# Fitting a minibinder to an Hpt domain

A lone histidine marked the binding site, among helices bearing hydrophobic patches and charged side chains. The target was an Hpt domain-containing protein from Lutimaribacter, possibly a single domain of it, and the binder was a helical miniprotein of 89 residues.

Target sequence: MKTAEARDTSGQLEQAIEGLRQKFLRELDERIFAFEDAMAQIRNGSNTQHALRHIHAMAHKQAGIAPSLGFAQIGEISRDLEGKIEKTLSDPDCAEKHQAWHKSLELLLDEMEQQLPDLA

Starting binder: MKELTSEEQQELFRDFLALLIQLSQAIQKEDKPEKKEEKLKKKAGELLIRLEEYYDDDELDDLEYALGDISERLGDIFKKIKEEAKKEK

Co-folded model of the target and the binder:
């Protein structure tokens, strides 16, 4: 009756949330690789501004989506990284700021890797 | 208006999904759910406006695509709600 319909909706909600979480986890390896690839481009001096903007876009998206799915630490660190990239992009002298965002990205990658089931 | 905590963001998104699920159920039944369906559409649209304060279009597209992979019907409903919100703008 009405109680059964409410329980059915609640069950479907939990399945949808769990499905979204599992999809987020399955894509984590690809996002880690994308972050590392962008870092390598900056290290090599190839398309540095484009790679910084790519890191910013990925961090921004993760900061928005991850908390909604229950990945609060990933979300928080992503927001911190986002802010540091913004400062780097707005400052013509980037030496000290390069180290600041790089350290934040390493922290983010460590947290993302901790969510992976195959990592020790 | 204060920024949402991670827990509040999760709750807002869960509330939105619950409305999409209820709307899917109402559409499938169709005996006489027109009032219920219209009420659910309004609430989903209102929650979407709140979601848009914290998610940009790319994030909402990513969430829609992810939901569609899990349930094509729910993804289609999410898309329709986004289209109706666009008309209001």
């Amino acid at each position: 009756m009405k109680t059964a319909e409410a329980r059915d909706t609640s069950g479907q909600l939990e399945q949808a949330i769990e499905g979204l979480r599992q999809k987020f986890l399955r894509e984590l390896d690809e996002r880690i690789f994308a972050f590392e690839d962008a870092m390598a481009q900056i290290r090599n001096g190839s398309n540095t501004q484009h790679a910084l903007r790519h890191i910013h876009a990925m961090a921004h998206k993760q900061a928005g989506i991850a908390p909604s799915l229950g990945f609060a630490q990933i979300g928080e660190i992503s927001r911190d990284l986002e802010g540091k990239i913004e400062k780097t992009l707005s400052d013509p002298d980037c030496a000290e700021k390069h180290q600041a965002w790089h350290k934040s990205l390493e922290l983010l990658l460590d947290e993302m890797e901790q969510q992976l089931p195959d990592l020790a | 208006m204060k920024e949402l905590t991670s827990e509040e963001q999760q709750e807002l998104f869960r509330d939105f999904l619950a409305l999409l699920i209820q709307l899917s159920q109402a559409i499938q039944k169709e005996d006489k759910p027109e009032k219920k369906e219209e009420k659910l559409k309004k609430k989903a649209g209102e929650l979407l406006i709140r979601l848009e304060e914290y998610y940009d279009d790319d994030e909402l597209d990513d969430l829609e695509y992810a939901l569609g992979d899990i349930s094509e019907r729910l993804g289609d409903i999410f898309k329709k709600i986004k289209e109706e919100a666009k008309k209001e703008k």

All structures and effects on binding described here were computed, and none was tested experimentally. Each mutant was built on the current lead, the best design up to that point, and compared with it. Swapped residues belong to the binder, and their contact partners to the target.

## 1. Ala66Val and Leu67Lys

In the binder's third helix, Ala66 rested against Lys23, and Leu67 grazed Leu20. The mutant ranked far worse and was dropped. No reliable binding pose emerged. Lysine may have been unwelcome in a hydrophobic spot, but the swaps were not separated.

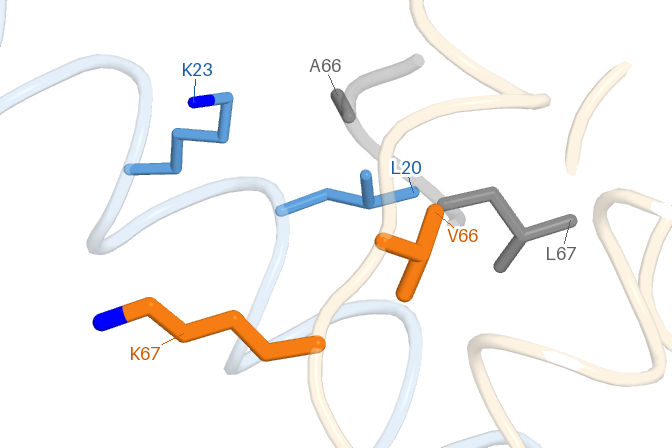
Ala66Val and Leu67Lys on the earlier pose near Leu20 and Lys23, with old side chains gray, new ones orange and target residues blue. Throughout, dashed lines are the polar contacts of just the one model drawn; a bond that most other predictions lack is treated as absent in the text.

## 2. Ala18Leu and Lys36Ser

Ala18, in the first helix, brushed Thr9 and Leu13, while Lys36, in the second, formed a salt bridge with Glu5. Predicted affinity was essentially unchanged, so the current lead stayed. Leucine packed against Leu13, and serine found no lasting partner. A gain and a loss may have cancelled, or neither mattered much.

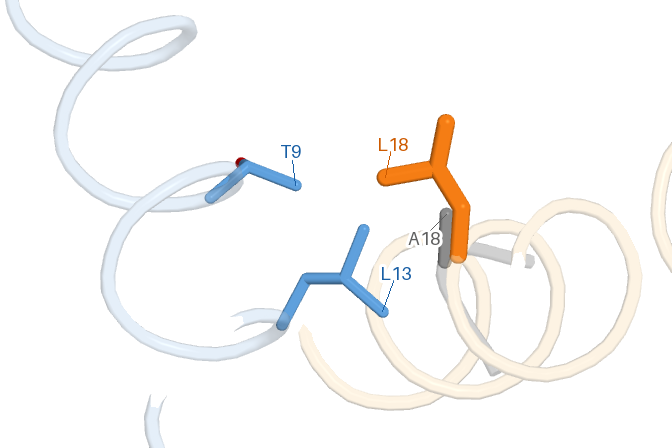
Ala18Leu beside target Thr9 and Leu13.

## 3. Gln10Asp and Phe13Val

Both positions lay in the first helix, Gln10 against Ser68 and Gly70, and Phe13 against Ile17, Leu20 and Ser68. The pair was predicted to destabilize the complex severely and was discarded. The model gave no trustworthy pose. Valine probably could not fill the ring's space, though the shorter aspartate may also have contributed.

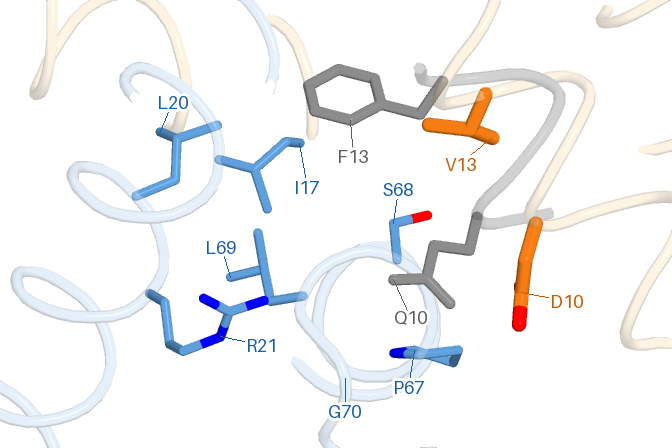
Gln10Asp and Phe13Val near target Ile17, Leu20, Ser68 and Gly70.

## 4. Asp56Ser and Ile70Tyr

From a loop, Asp56 hydrogen-bonded to the site's histidine, His60, while Ile70 in the third helix covered Gly19 and Leu20. This mutant ranked worse and was set aside. Serine made no steady contact, and tyrosine lay on Ala16 and Gly19, away from Leu20. Either lost interaction could explain the decline.

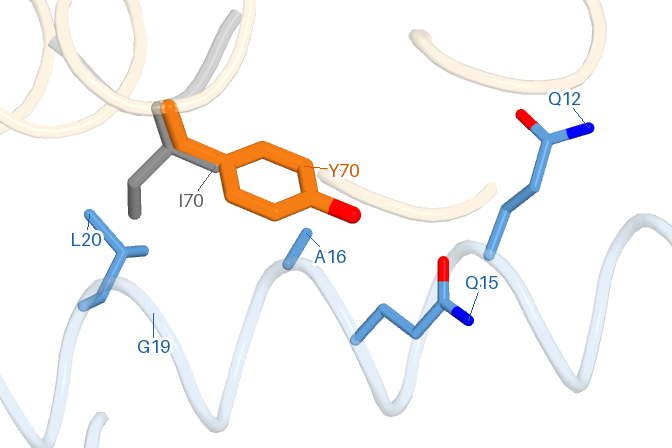
Ile70Tyr with target Ala16, Gly19 and Leu20.

## 5. Arg14Lys and Ile70Val

The binder's Arg14 paired with the target's Glu14 and packed on Ile17, close to the like charge of Arg21. Ile70 lay on Gly19 and Leu20. The ranking hardly moved, and neither swap was kept. Valine preserved the packing, while lysine kept only Ile17. Losing the salt bridge was perhaps offset by relief from repulsion.

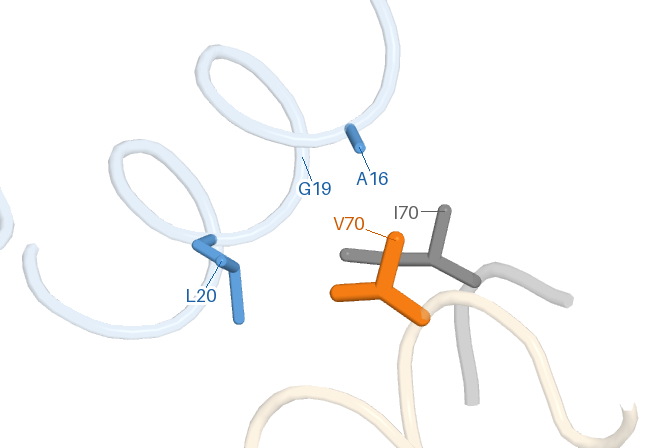
Ile70Val against target Ala16, Gly19 and Leu20.

## 6. Lys29Glu and Asp69Gly

Each old residue made a salt bridge, the loop's Lys29 with Glu5 and the third helix's Asp69 with Lys23. Predicted affinity decreased sharply, and the mutant was abandoned. Its pose was uncertain. Glutamate would face another acid, while glycine would remove a charge pair and might loosen the helix.

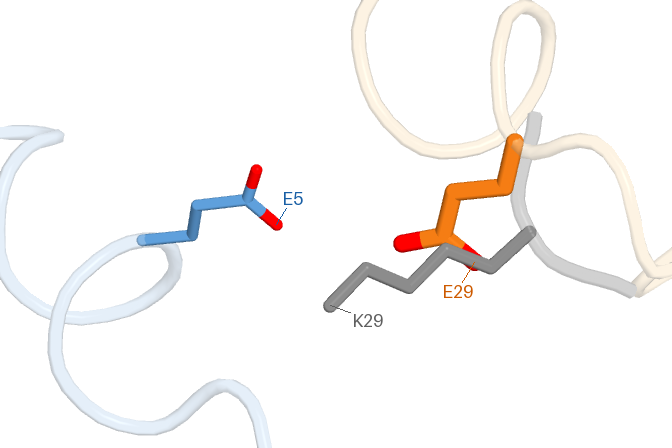
Lys29Glu near target Glu5.

## 7. Gln9Val and Leu17Tyr

Along the first helix, Gln9 leaned on Pro67, and Leu17 nestled against the target's Leu13 and Ile17. The result ranked far below the current lead, which remained. No convincing complex was modelled. Tyrosine may have fitted the aliphatic patch poorly, but valine, an indifferent helix former, could share the blame.

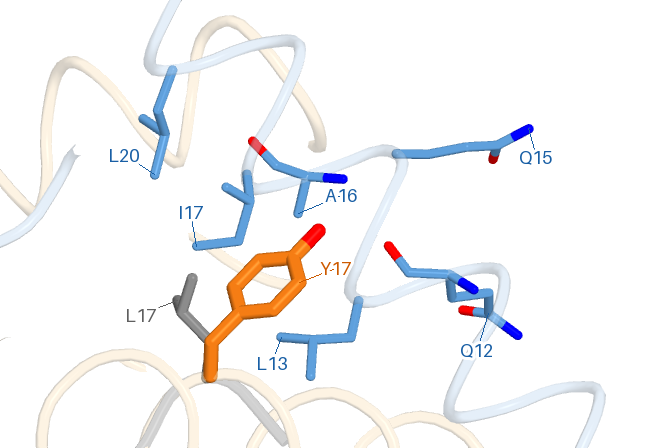
Leu17Tyr on the earlier pose, near target Leu13 and Ile17.

## 8. Gln25Leu and Ala66Arg

Gln25, late in the first helix, hydrogen-bonded to Asp8 and Thr9, and Ala66 touched Lys23. These swaps were predicted to destabilize the complex greatly and went no further. The binder could not be placed reliably. Leucine cannot make side-chain hydrogen bonds, and arginine would plausibly be repelled by Lys23.

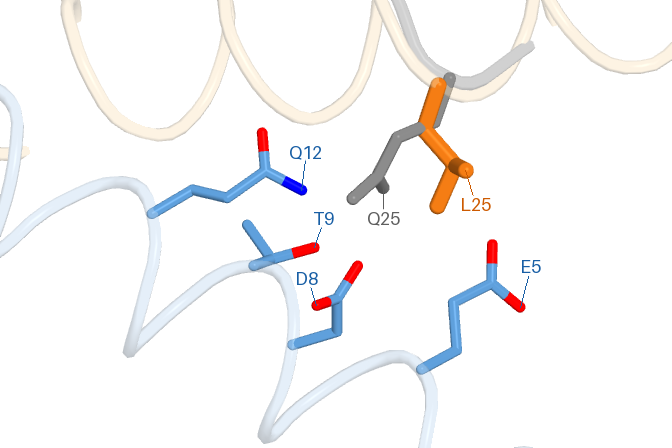
Gln25Leu on the earlier pose, near target Asp8 and Thr9.

## 9. Leu17Glu

Here only Leu17 changed, at its contact with the target's Leu13 and Ile17. A steep decrease in predicted affinity ruled the swap out. Again no dependable pose was found. The likely cause was the cost of stripping water from a carboxylate to bury it among hydrocarbon side chains.

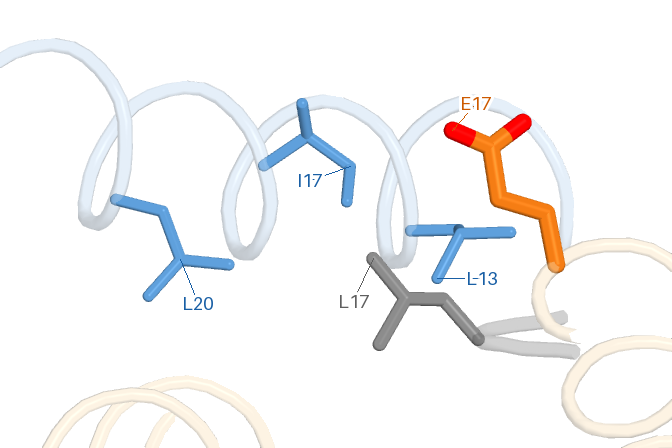
Leu17Glu near target Leu13, Ile17 and Leu20.

## 10. Gln25Asn and Ala66Tyr

Gln25 had its hydrogen bonds to Asp8 and Thr9, and Ala66 reached only Lys23. The mutant ranked better and became the current lead, carrying both swaps forward.

Tyrosine packed among Leu20, Lys23, Phe24, Glu27, Ile65 and Leu69, and hydrogen-bonded to Glu27 and Arg31. Asparagine only skimmed Thr9 and Gln12. The ring seemed to fill a hydrophobic hollow while its hydroxyl met the polar rim. That made tyrosine the likelier contributor, although it was not tested alone.

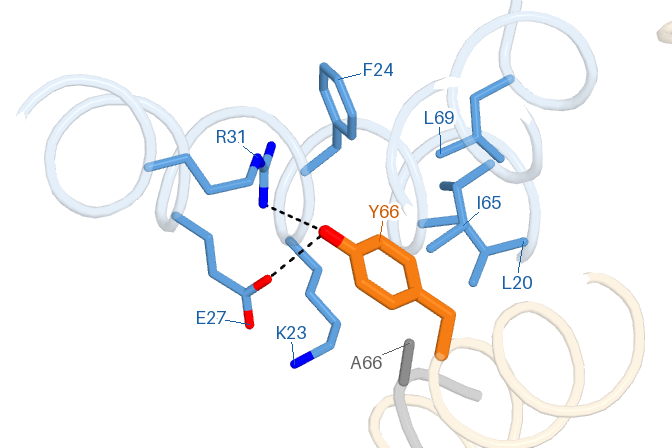
Ala66Tyr among target Leu20, Lys23, Phe24, Glu27, Arg31, Ile65 and Leu69.

## 11. Gln9Tyr and Asp69Met

Gln9 sat on Pro67, and Asp69 both packed and paired with Lys23. Predicted affinity decreased substantially, so the swaps were rejected. Tyrosine made only glancing contact with Pro67, Ser68 and Arg79. Methionine still touched Lys23 but offered no countercharge. As with the earlier glycine, the missing salt bridge was a suspect, though not an isolated one.

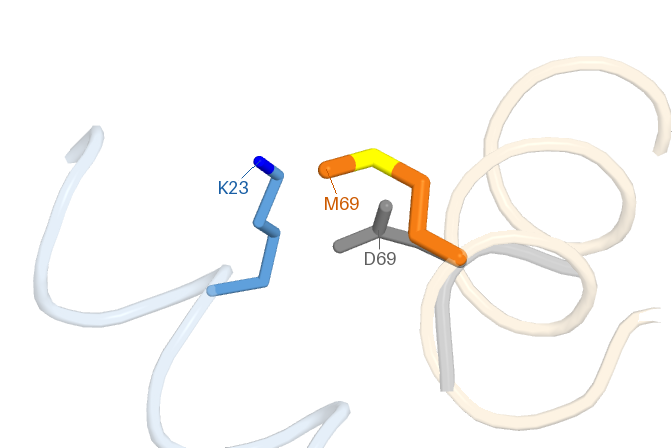
Asp69Met beside target Lys23, with the old binder laid onto the new pose.

## 12. Ala18Glu and Leu63Arg

Ala18 lightly touched Leu13, and Leu63, in the third helix, packed against Ile65. Ranking far worse, the mutant left the current lead in place. It had no credible pose. Both swaps brought charge to hydrophobic neighbours, so either could have been costly.

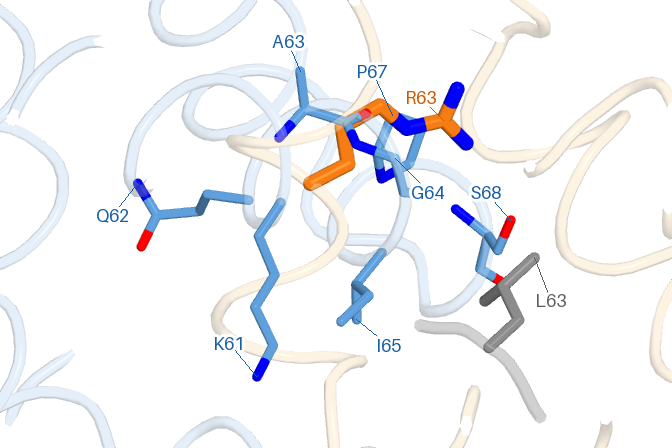
Leu63Arg on the earlier pose, near target Gly64 and Ile65.

## 13. Ser6Ala and Gln10Glu

Early in the first helix, Ser6 touched Ala72, and Gln10 lay over Ser68 and Gly70. Together the swaps were predicted to stabilize the complex, and both entered the current lead.

Each retained its packing, and glutamate added a salt bridge to Arg21. The binder's Arg14 again lay near Arg21, so the acid may have eased that crowding of positive charge. Alanine might also have helped by favoring the helix.

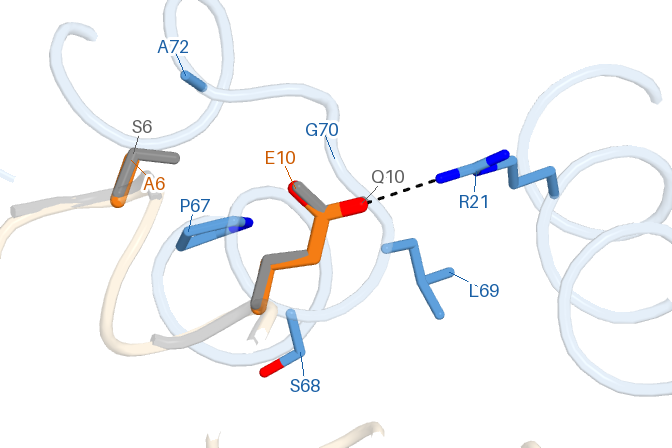
Gln10Glu and Ser6Ala with target Arg21, Ser68, Gly70 and Ala72.

## 14. Gln9Tyr and Glu10Asp

Gln9 contacted Pro67, while Glu10 bridged to Arg21 and packed on Ser68 and Gly70. The mutant ranked much worse and was not retained. Tyrosine merely brushed Ser68, and aspartate grazed Pro67 and Ser68 without the bridge. Aspartate was perhaps too short, but tyrosine had also featured in an earlier large decline.

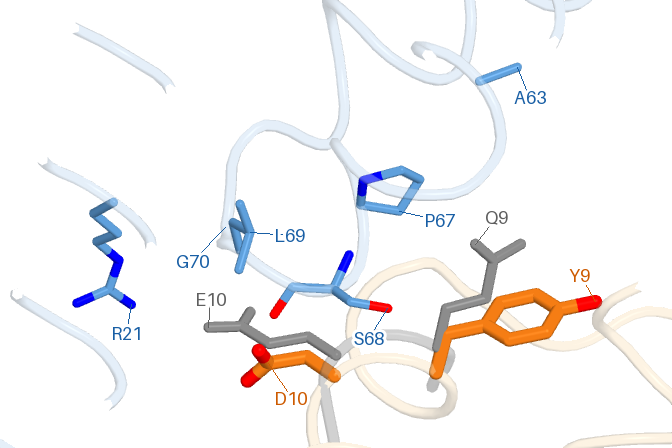
Glu10Asp and Gln9Tyr near target Arg21, Pro67 and Ser68.

## 15. Glu10Ile and Arg14Glu

Glu10 paired with Arg21 and covered Ser68 and Gly70. Arg14, also near Arg21, touched Ile17 and paired with the target's Glu14. Predicted affinity decreased heavily, and the current lead stood.

The new glutamate kept Ile17 and took over the Arg21 bridge, while isoleucine held only Ser68. The binder's Ala6, Gln9 and Phe13 lost Ala72, Pro67 and Ile17, respectively. Relocating the bridge apparently could not compensate for a poorly seated first helix.

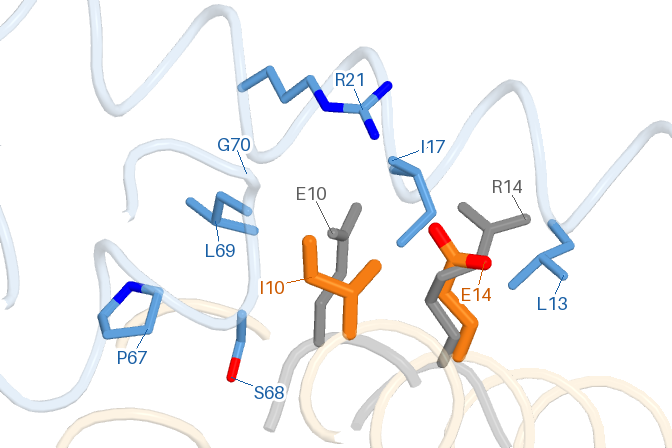
Glu10Ile and Arg14Glu near target Ile17, Arg21 and Ser68.

## 16. Leu63Lys

Leu63, which packed on Ile65, was swapped by itself. Lysine was predicted to destabilize the complex markedly and was not adopted. No well-defined pose remained. Taken with the arginine mutant, this suggested that the surface around Ile65 needed a hydrophobic partner.

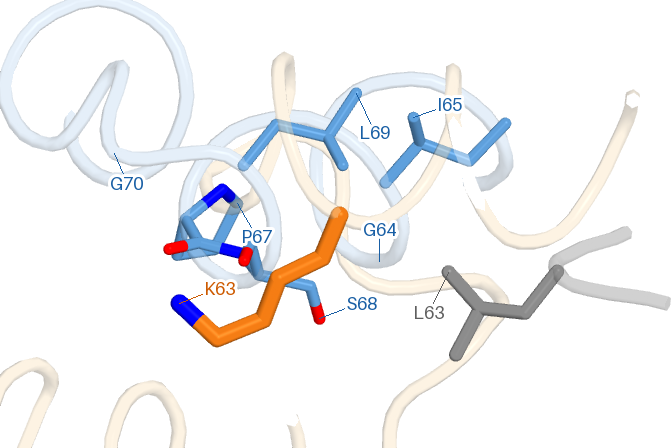
Leu63Lys on the earlier pose, near target Gly64, Ile65 and Leu69.

## 17. Glu59Gln

Glu59, early in the third helix, packed on His60 and Gly64 and formed a salt bridge with Arg79. Predicted affinity increased, making this mutant the current lead.

Glutamine kept the packing and hydrogen-bonded to the backbone of His60. The binder's Gln9 now bonded to Arg79, Tyr55 packed on Gly64 and Asp56 on His60, while Asp62 left Ile65. An amide can donate a hydrogen bond where a carboxylate cannot, which, with these adjustments, probably outweighed the lost bridge.

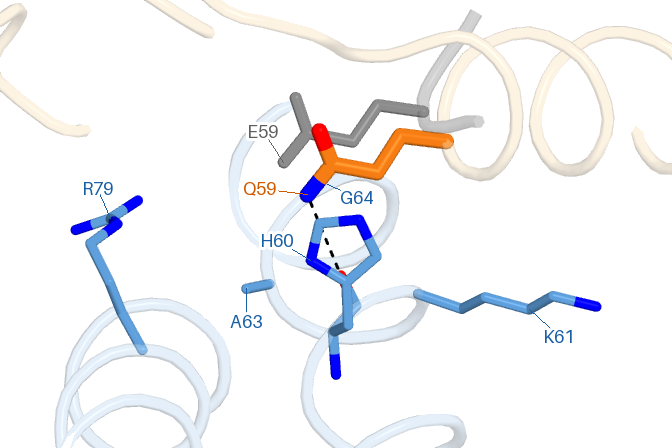
Glu59Gln with target His60, Gly64 and Arg79.

## What this target wants from a binder

The best design carried Ser6Ala, Gln10Glu, Gln25Asn, Glu59Gln and Ala66Tyr. It ranked far better than the start, with a confidently modelled interface.

Final binder: MKELTAEEQEELFRDFLALLIQLSNAIQKEDKPEKKEEKLKKKAGELLIRLEEYYDDDQLDDLEYYLGDISERLGDIFKKIKEEAKKEK

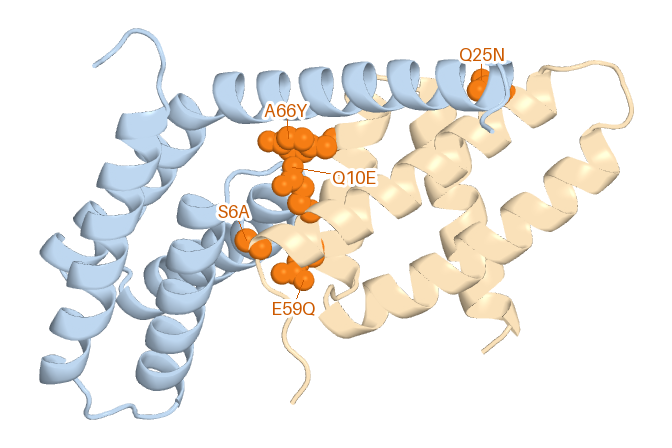
The final complex, with the target pale blue, the binder pale orange and changed side chains as orange spheres.

The predictions favored a hydrophobic centre, with the binder's Phe13 and Leu17 on the target's Leu13, Ile17 and Leu20 patch, and Leu63 against Ile65. They also favored tyrosine at binder position 66, spanning the hollow by Phe24 and bonding to Glu27 and Arg31. Position 70 appeared to suit isoleucine or valine.

Around that centre, the preferred binder had glutamate at 10 reaching Arg21, and glutamines at 9 and 59 meeting Arg79 and the His60 backbone. It kept Asp56 by His60, Asp69 opposite Lys23 and Lys29 opposite Glu5, though these were only altered in paired swaps.

The predictions argued most clearly against charge at binder positions 17 and 63. Less certainly, they disfavored shrinking Phe13, shortening Glu10, putting tyrosine at 9 or removing the acid at 69.